The target is a non-specific lipid-transfer protein from Alphaproteobacteria, or possibly one domain of it. Its binding site is a largely helical, methionine-rich surface, with contributions from strands and loops.

Target sequence: MSLTELTETVRGKVANSSISSIIKFDLGETGVIRIDGSQKPPAVDNEDGDADCTIKVSLDDFRDIMDGSQNAQMAFMMGKLKVEGDMGAAMQLAGAL

The starting design, a 94-residue minibinder: SNEEAKEIIREIIKLLEKLEEIYKDKDKEAYKKLKNLIKVLKNFEKEKKYDEQFKKNIREFYKEVKEAAKKGKVSEKILKVAGILAALGFLNSN

Predicted starting complex, target first:
């Protein structure tokens, strides 16, 4: 799965969400996937910028999570994801589920 | 060992259930976060293998939960972990 394909998957997941914050997946050298909840539906793009919450994860790990071969919650406990910033913003992802 | 990690997870769940009961009628948001955290930990218990970083992190979390249970109060660290795990559930849903 390419960055573009991963971005489309994220856009689909948040399309009907009530996210109001800016949440960013930082994939390192590959780039970012940024969810801007100030818009309805949330805007999703690859432009790096400010975020209320940043989730740091490698492209390979993010791909494995998004294709279902790796559980995100297990990956966090294995140290593969790091979550930084406002936990209130992070919790808005839970609301989108 | 993997069996030791499972036993630690079971102990964490047991202690969090005590904290959950304390908060049931006191703080709706904390109660909801604890309930979800317990659910996530029950899923971790079902895993067959745990890597060394997972074991390290679960032991550190166990220390935090033991202290919280002794005080009868959840810590900000426990609530942060609960929030992160809840947020990451979004990525696992179909």
């Amino acid at each position: 799965m390419s960055l573009t394909e991963l971005t489309e998957t994220v856009r689909g997941k948040v399309a009907n969400s009530s996210i109001s914050s800016i949440i960013k997946f930082d994939l390192g050298e590959t780039g970012v996937i940024r969810i801007d909840g100030s818009q309805k539906p949330p805007a999703v793009d690859n432009e790096d910028g400010d975020a209320d919450c940043t989730i740091k994860v490698s492209l390979d790990d993010f791909r494995d999570i998004m294709d279902g071969s790796q559980n995100a919650q297990m990956a966090f406990m294995m140290g593969k994801l790091k979550v930084e910033g406002d936990m209130g913003a992070a919790m808005q992802l839970a609301g989108a589920l | 060992s993997n069996e030791e990690a499972k036993e630690i997870i079971r102990e964490i769940i047991k202690l969090l259930e005590k904290l959950e009961e304390i908060y049931k009628d006191k703080d709706k948001e904390a109660y909801k976060k604890l309930k979800n955290l317990i659910k996530v930990l029950k899923n971790f218990e079902k895993e067959k293998k745990y890597d060394e970083q997972f074991k390290k992190n679960i032991r550190e979390f166990y220390k935090e939960v033991k202290e919280a249970a002794k005080k009868g109060k959840v810590s900000e660290k426990i609530l942060k972990v609960a929030g992160i795990l809840a947020a990451l559930g979004f990525l696992n849903s179909n």

The binder's helices 2 and 3 meet target Gln73, Met74, Met77 and Met78, while helix 4 runs across the rest of the site. All structures and binding outcomes here are computed predictions, not measurements. Each variant mutates the best design so far and is compared with it.

## Variant 1

Q: Is the binder predicted to bind better with phenylalanine 90 to isoleucine?

A: No, worse. In helix 4, Phe90 rests against target Lys13, Val14 and Leu93. Isoleucine keeps Leu93 and finds Leu97 but loses the other two, suggesting that it lacks the ring's reach. A new contact between binder Lys33 and target Met91 does not compensate.

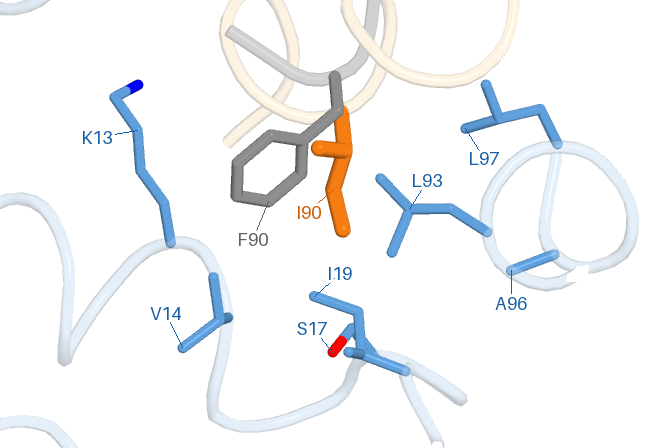
Phenylalanine 90 to isoleucine near target Lys13, Val14, Leu93 and Leu97, with the old side chain gray, the new orange and target residues blue. Each close-up shows one of several predicted models, with close polar atoms joined by dashes; the description keeps to bonds found in a majority of the models.

## Variant 2

Q: Does glutamine 53 to glutamate make the binder stick better?

A: No, predicted binding stays roughly where it was. Both side chains lie against target Met78 from helix 3, so the added charge seems to matter little.

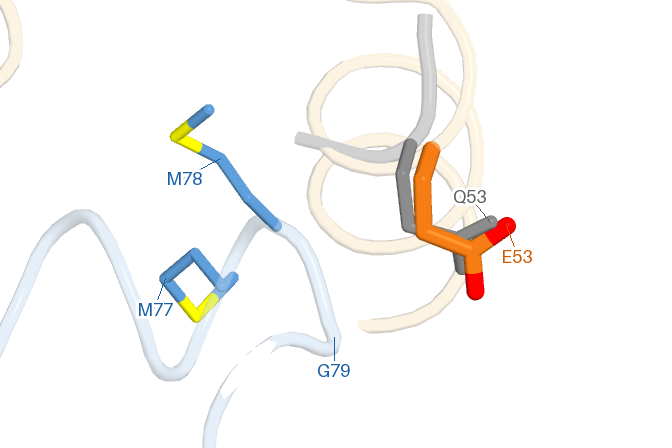
Glutamine 53 to glutamate, with target Met77, Met78 and Gly79.

## Variant 3

Q: Will glutamate 47 to threonine plus asparagine 57 to isoleucine gain or lose affinity?

A: The prediction is a large loss. The shorter loop residue Thr47 only grazes target Met74, which glutamate lay against. In helix 3, Ile57 touches target Met77, but its side chain cannot make asparagine's hydrogen bond to that backbone. Either change could be responsible.

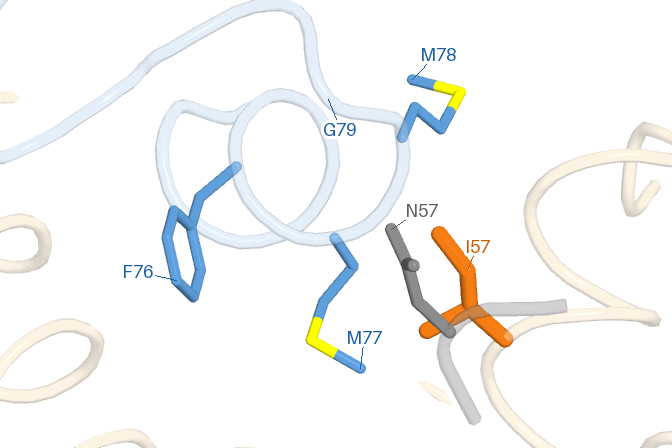
Asparagine 57 to isoleucine, with target Phe76 through Gly79.

## Variant 4

Q: Is binding better with aspartate 51 to tryptophan and leucine 85 to glycine?

A: No, it is predicted to be far worse, and the complex cannot be modelled reliably. Previously, loop residue Asp51 touched target Met78, while Leu85 in helix 4 covered target Gln73 and Phe76 and hydrogen-bonded to Gln73 through its backbone. Tryptophan may crowd the loop, and glycine may leave a cavity and loosen the helix, but their effects cannot be separated.

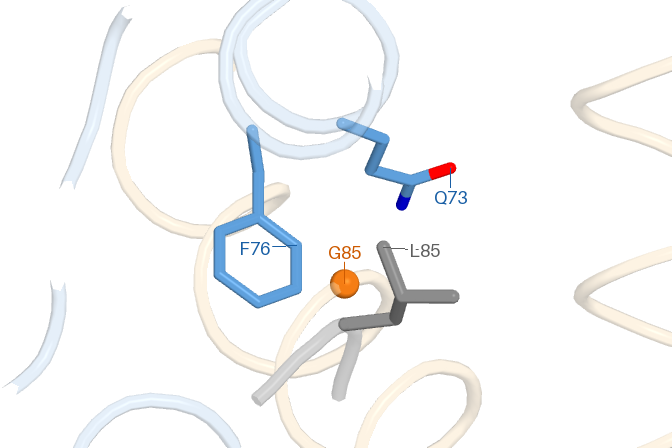
Leucine 85 to glycine, with target Gln73 and Phe76.

## Variant 5

Q: Does phenylalanine 54 to tyrosine tighten the hold on the target?

A: No, it weakens predicted binding. From helix 3, both rings touch target Met74 and Met77, and tyrosine adds Met78. Its polar hydroxyl may sit poorly among these oily side chains.

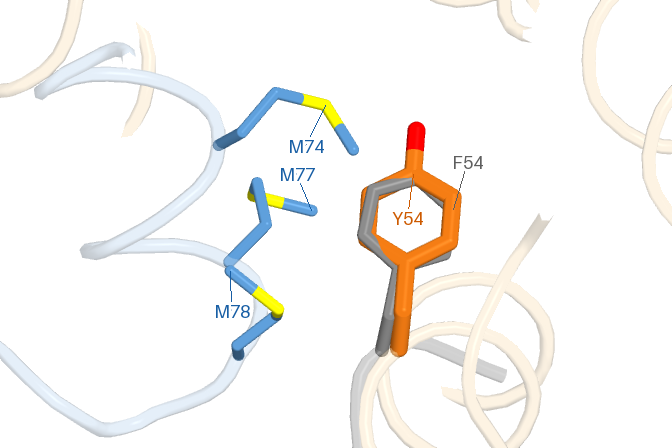
Phenylalanine 54 to tyrosine, with target Met74, Met77 and Met78.

## Variant 6

Q: Is phenylalanine 90 to asparagine likely to gain or lose affinity?

A: It is expected to lose affinity. Small, polar Asn90 trades target Lys13, Val14 and Leu93 for Ala94. Neighboring contacts rearrange, with binder Leu91 leaving target Phe25 and Ala72. Again, the large ring appears to matter.

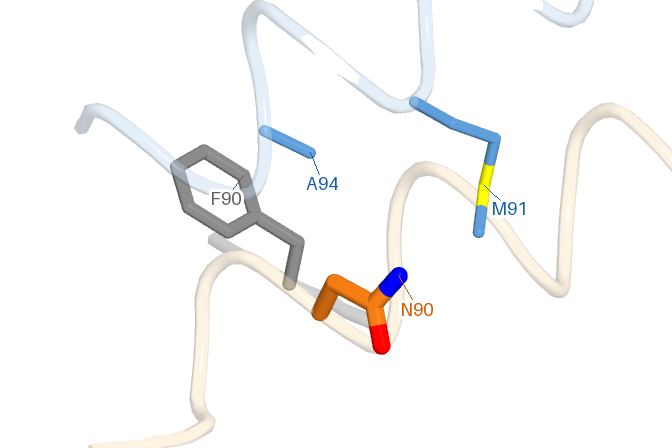
Phenylalanine 90 to asparagine near target Met91 and Ala94, with the old binder laid onto the new pose.

## Variant 7

Q: Does the binder bind better with valine 40 to leucine?

A: No, the prediction is worse. This helix 2 position touches target Gln73 either way, but binder Ala86 loses target Met91. The longer side chain may nudge the interface out of place.

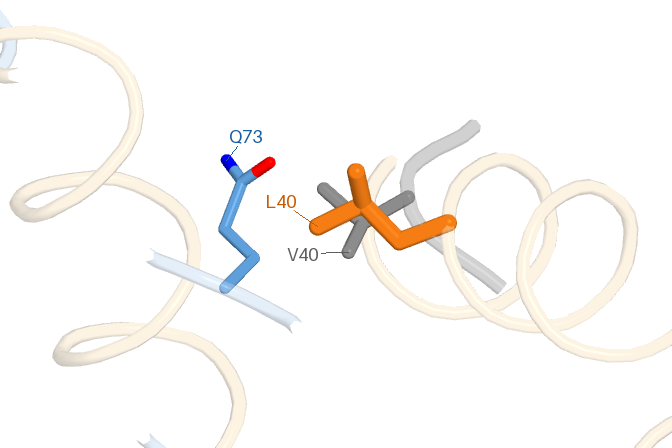
Valine 40 to leucine, with target Gln73.

## Variant 8

Q: Does lysine 33 to leucine help the binder stick?

A: Yes, it improves predicted binding. Lys33 in helix 2 has no consistent target contact, whereas leucine settles against target Met91. A nonpolar side chain plausibly suits that methionine better than a flexible, charged one. Leu33 is carried forward.

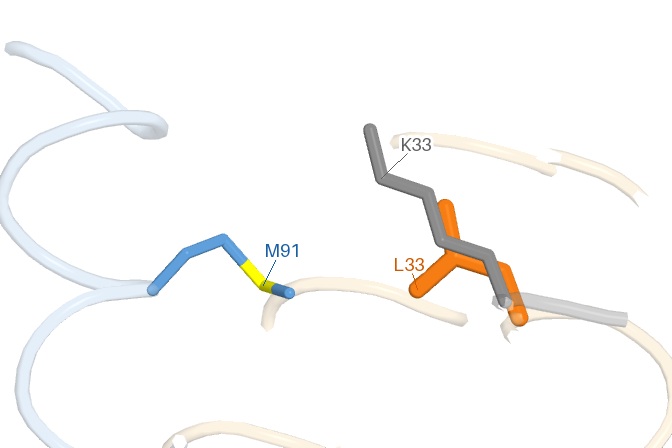
Lysine 33 to leucine, with target Met91.

## Variant 9

Q: Would isoleucine 58 to tryptophan raise or lower affinity?

A: Predicted affinity falls sharply. Ile58 in helix 3 only brushes target Met77, while tryptophan presses against it and hydrogen-bonds to its backbone. However, binder Asn57 loses its own bond there, and binder Asp51 and Gln53 leave target Met78. The bulky ring seems to displace its neighbors.

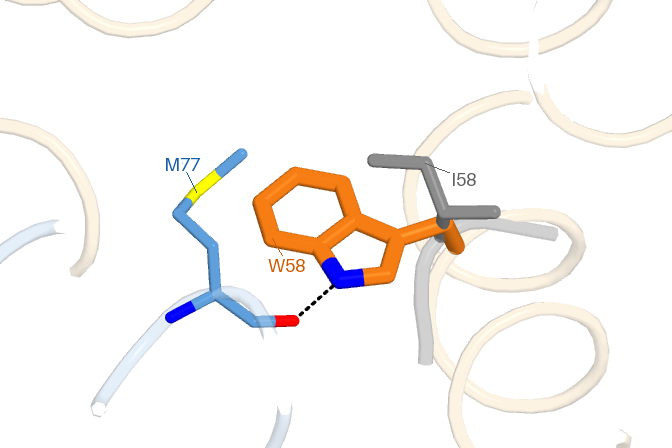
Isoleucine 58 to tryptophan near target Met77, with the old binder laid onto the new pose.

## Variant 10

Q: Is binding better with leucine 85 to phenylalanine and leucine 88 to tyrosine?

A: No, it is predicted to be far worse. In helix 4, Phe85 keeps target Phe76 but loses Gln73, hydrogen bond included. Leu88 lay against target Ala72, Phe76 and Leu81; tyrosine instead meets Ile65, Asn71, Ala72 and Ala75, bonding to the Gln70 and Ala72 backbones. The binder shifts, and its Val40 and Phe44 lose contacts. Together, the rings appear too large for the original fit.

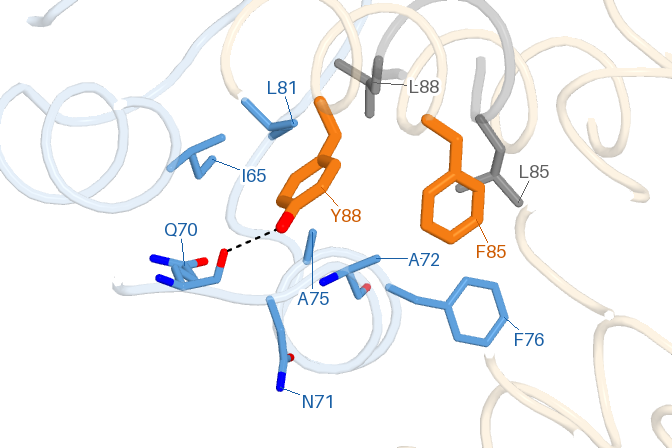
Leucine 88 to tyrosine and leucine 85 to phenylalanine, with target Ile65, Gln70, Ala72, Phe76 and Leu81.

## Variant 11

Q: Does alanine 86 to tyrosine make the binder stick better?

A: No, predicted binding is about the same. In this design, Ala86 of helix 4 skims target Ala94 and Leu97. Tyrosine makes fuller contact with Ala94, so there seems to be room but little to gain.

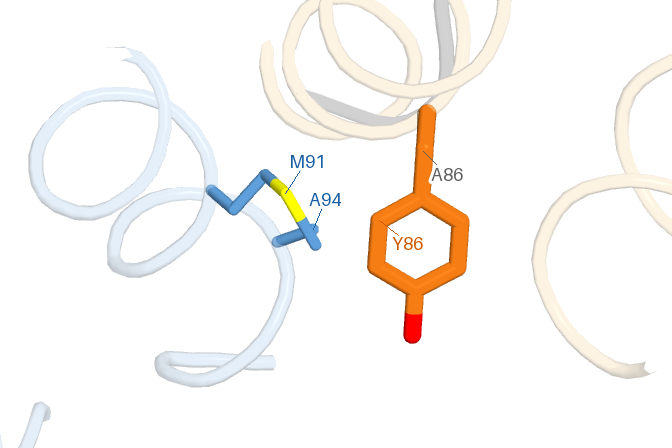
Alanine 86 to tyrosine, with target Met91 and Ala94.

## Variant 12

Q: Will valine 81 to lysine plus glycine 83 to arginine gain or lose affinity?

A: A gain is predicted. In helix 4, Val81 has no lasting target contact, and lysine only grazes target Phe76. Gly83 scarcely reaches target Met91, whereas arginine lies against Met87 and Met91. Its long side chain may cover these methionines and support the helix better than glycine, though neither mutation is tested alone. Both are carried forward.

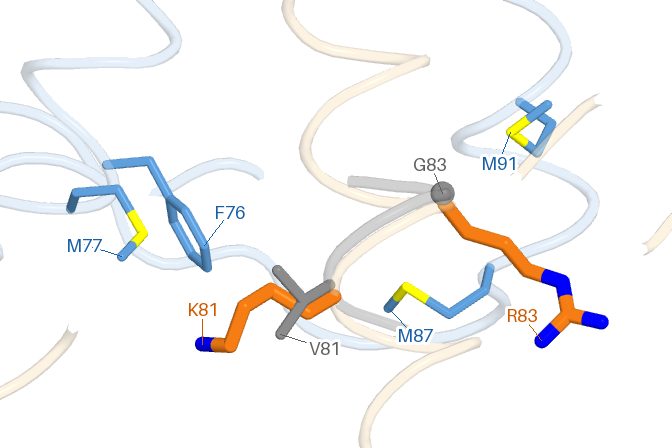
Glycine 83 to arginine and valine 81 to lysine, with target Phe76, Met77, Met87 and Met91.

## Variant 13

Q: Does the binder bind better with asparagine 92 to leucine and serine 93 to asparagine?

A: No, the modelled binding is worse. At the end of helix 4, Leu92 keeps target Asn71 and Ala72 but lacks asparagine's hydrogen bond to the Ala72 backbone. In the following loop, Asn93 loses the bond from serine's backbone to target Lys13. Either loss could loosen this end.

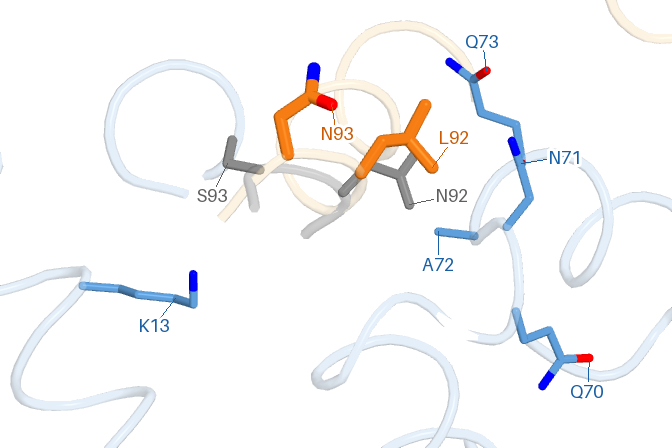
Asparagine 92 to leucine and serine 93 to asparagine, with target Lys13 and Gln70 through Gln73.

## Variant 14

Q: Do lysine 32 to leucine and lysine 80 to phenylalanine improve the binder's grip?

A: No, they weaken predicted binding. Position 32 in helix 2 stays clear of the target, and position 80 in helix 4 still touches target Met87. However, binder Arg83 loses Met87, and binder Leu33 loses target Met91. The ring may crowd this patch, though the mutations are not separated.

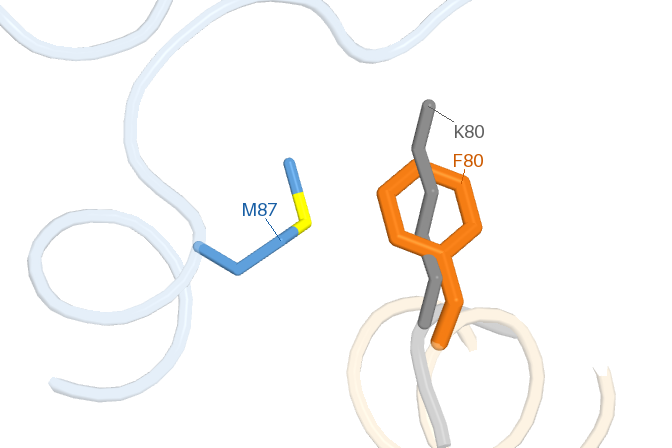
Lysine 80 to phenylalanine, with target Met87.

## Variant 15

Q: Is glutamine 53 to asparagine likely to gain or lose affinity?

A: Neither; predicted affinity holds. Asparagine keeps the contact with target Met78 and adds a hydrogen bond to its backbone, perhaps merely replacing one with water. As with glutamate, this position appears tolerant.

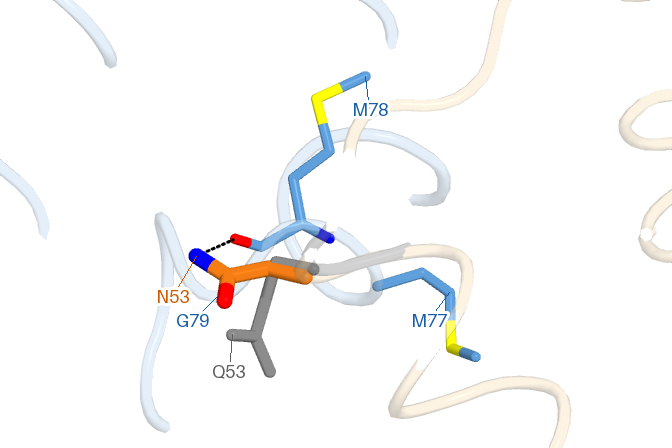
Glutamine 53 to asparagine, with target Met77, Met78 and Gly79.

## Variant 16

Q: Is binding better with leucine 91 to tryptophan?

A: No, the prediction is far worse, and no dependable binding arrangement emerges. Leu91 of helix 4 nestles among target Phe25, Ile65 and Ala72. Tryptophan is probably too large for this hydrophobic pocket.

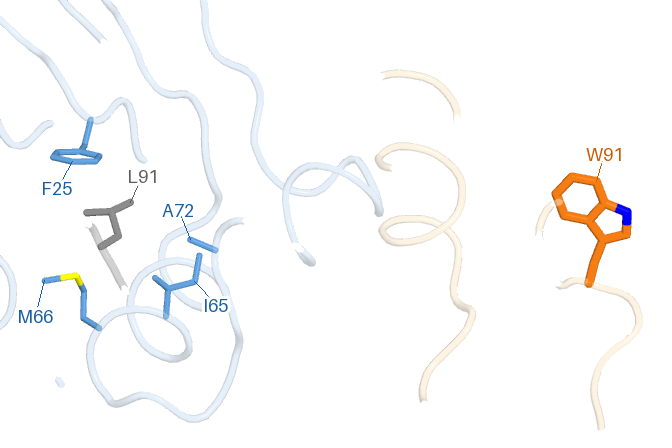
Leucine 91 to tryptophan near target Phe25, Ile65, Met66 and Ala72, with the variant laid onto the earlier design's pose.

## Variant 17

Q: Do isoleucine 84 to valine and asparagine 92 to leucine help the binder stick?

A: No, predicted binding becomes much worse. Val84 in helix 4 retains target Phe76, Val83 and Met87, though it may fill the space less well. Leu92 keeps target Asn71 but exchanges Ala72 and its hydrogen bond for contact with Gln73, and binder Leu33 loses target Met91. Both Leu92 variants suffer, which casts suspicion on that mutation without isolating it.

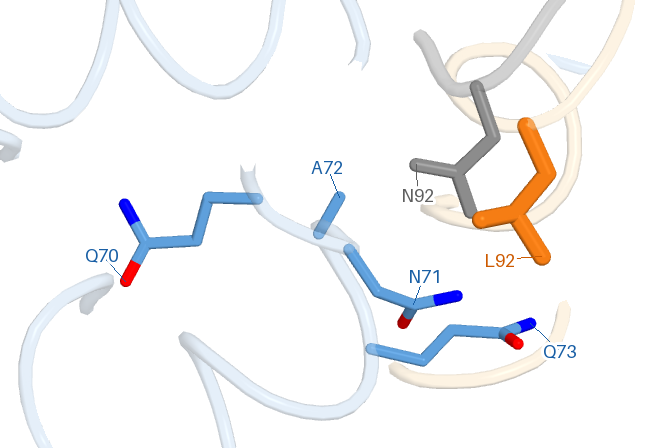
Asparagine 92 to leucine, with target Gln70 through Gln73.

## Variant 18

Q: Would alanine 87 to leucine plus phenylalanine 90 to methionine raise or lower affinity?

A: They lower predicted affinity. In helix 4, Leu87 keeps target Ala90 and adds Ile55 and Leu93. Met90 touches target Leu93 and Leu97 but gives up Lys13 and Val14, as isoleucine did. Losing the ring is a plausible cause, although Leu87 may contribute.

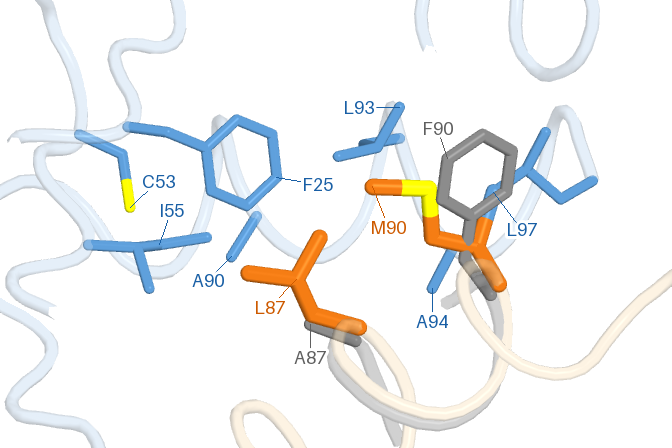
Phenylalanine 90 to methionine and alanine 87 to leucine, with target Phe25, Ile55, Ala90, Leu93 and Leu97.

## Variant 19

Q: Does the binder bind better with asparagine 57 to serine?

A: No, predicted binding is about the same. Serine touches target Met77 and preserves asparagine's hydrogen bond to its backbone. Unlike isoleucine, it has a side-chain donor, which may be what this position needs.

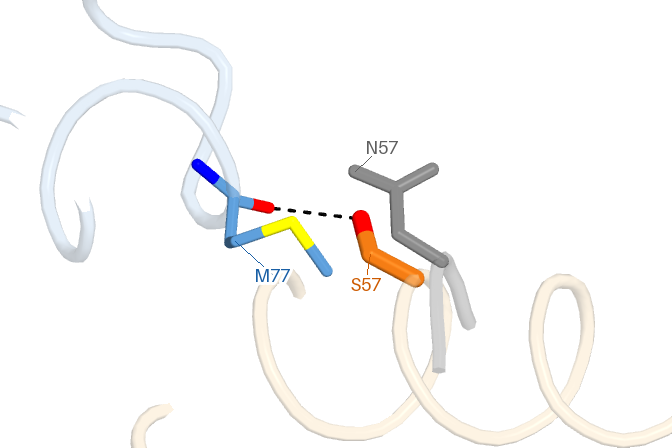
Asparagine 57 to serine, with target Met77.

## The resulting design

The best design overall is variant 12, carrying lysine 33 to leucine, valine 81 to lysine and glycine 83 to arginine. It is predicted to bind far better than the start, with a confidently modelled interface.

Its sequence: SNEEAKEIIREIIKLLEKLEEIYKDKDKEAYKLLKNLIKVLKNFEKEKKYDEQFKKNIREFYKEVKEAAKKGKVSEKILKKARILAALGFLNSN

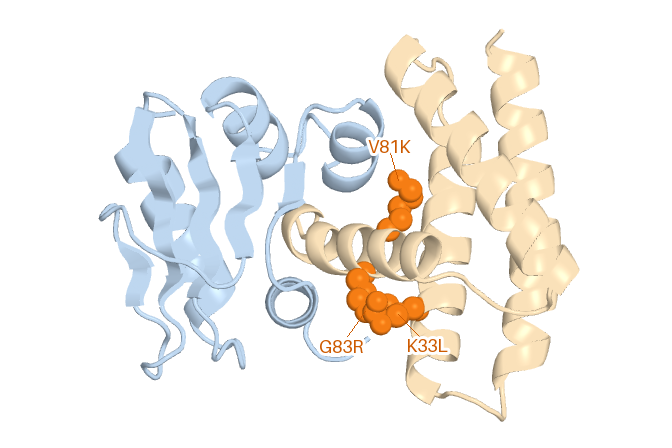
The final complex, with the target pale blue, the binder pale orange and side chains that differ from the start as orange spheres.

## What the target wants

The predictions favor a closely fitted hydrophobic face on helix 4: binder Ile84, Leu85 and Leu88 around target Phe76, Leu91 in the pocket by target Phe25 and Ile65, and Phe90 spanning target Lys13, Val14 and Leu93. In helices 2 and 3, compact Val40 suits target Gln73, and nonpolar Phe54 suits target Met74 and Met77. The gains accompany new coverage of target Met87 and Met91, from binder Leu33 and from Arg83, introduced together with Lys81.

Polar anchors also appear useful: asparagine or serine at binder position 57 for the target Met77 backbone, Asn92 for the target Ala72 backbone, and Ser93 for target Lys13. Binder positions 53 and 86 tolerate the changes tried.

The predictions argue against replacing binder Phe90, adding a hydroxyl at 54, enlarging 40, or placing tryptophan at 58 or 91 or paired aromatic rings at 85 and 88. New contacts seem to help only when the existing fit survives.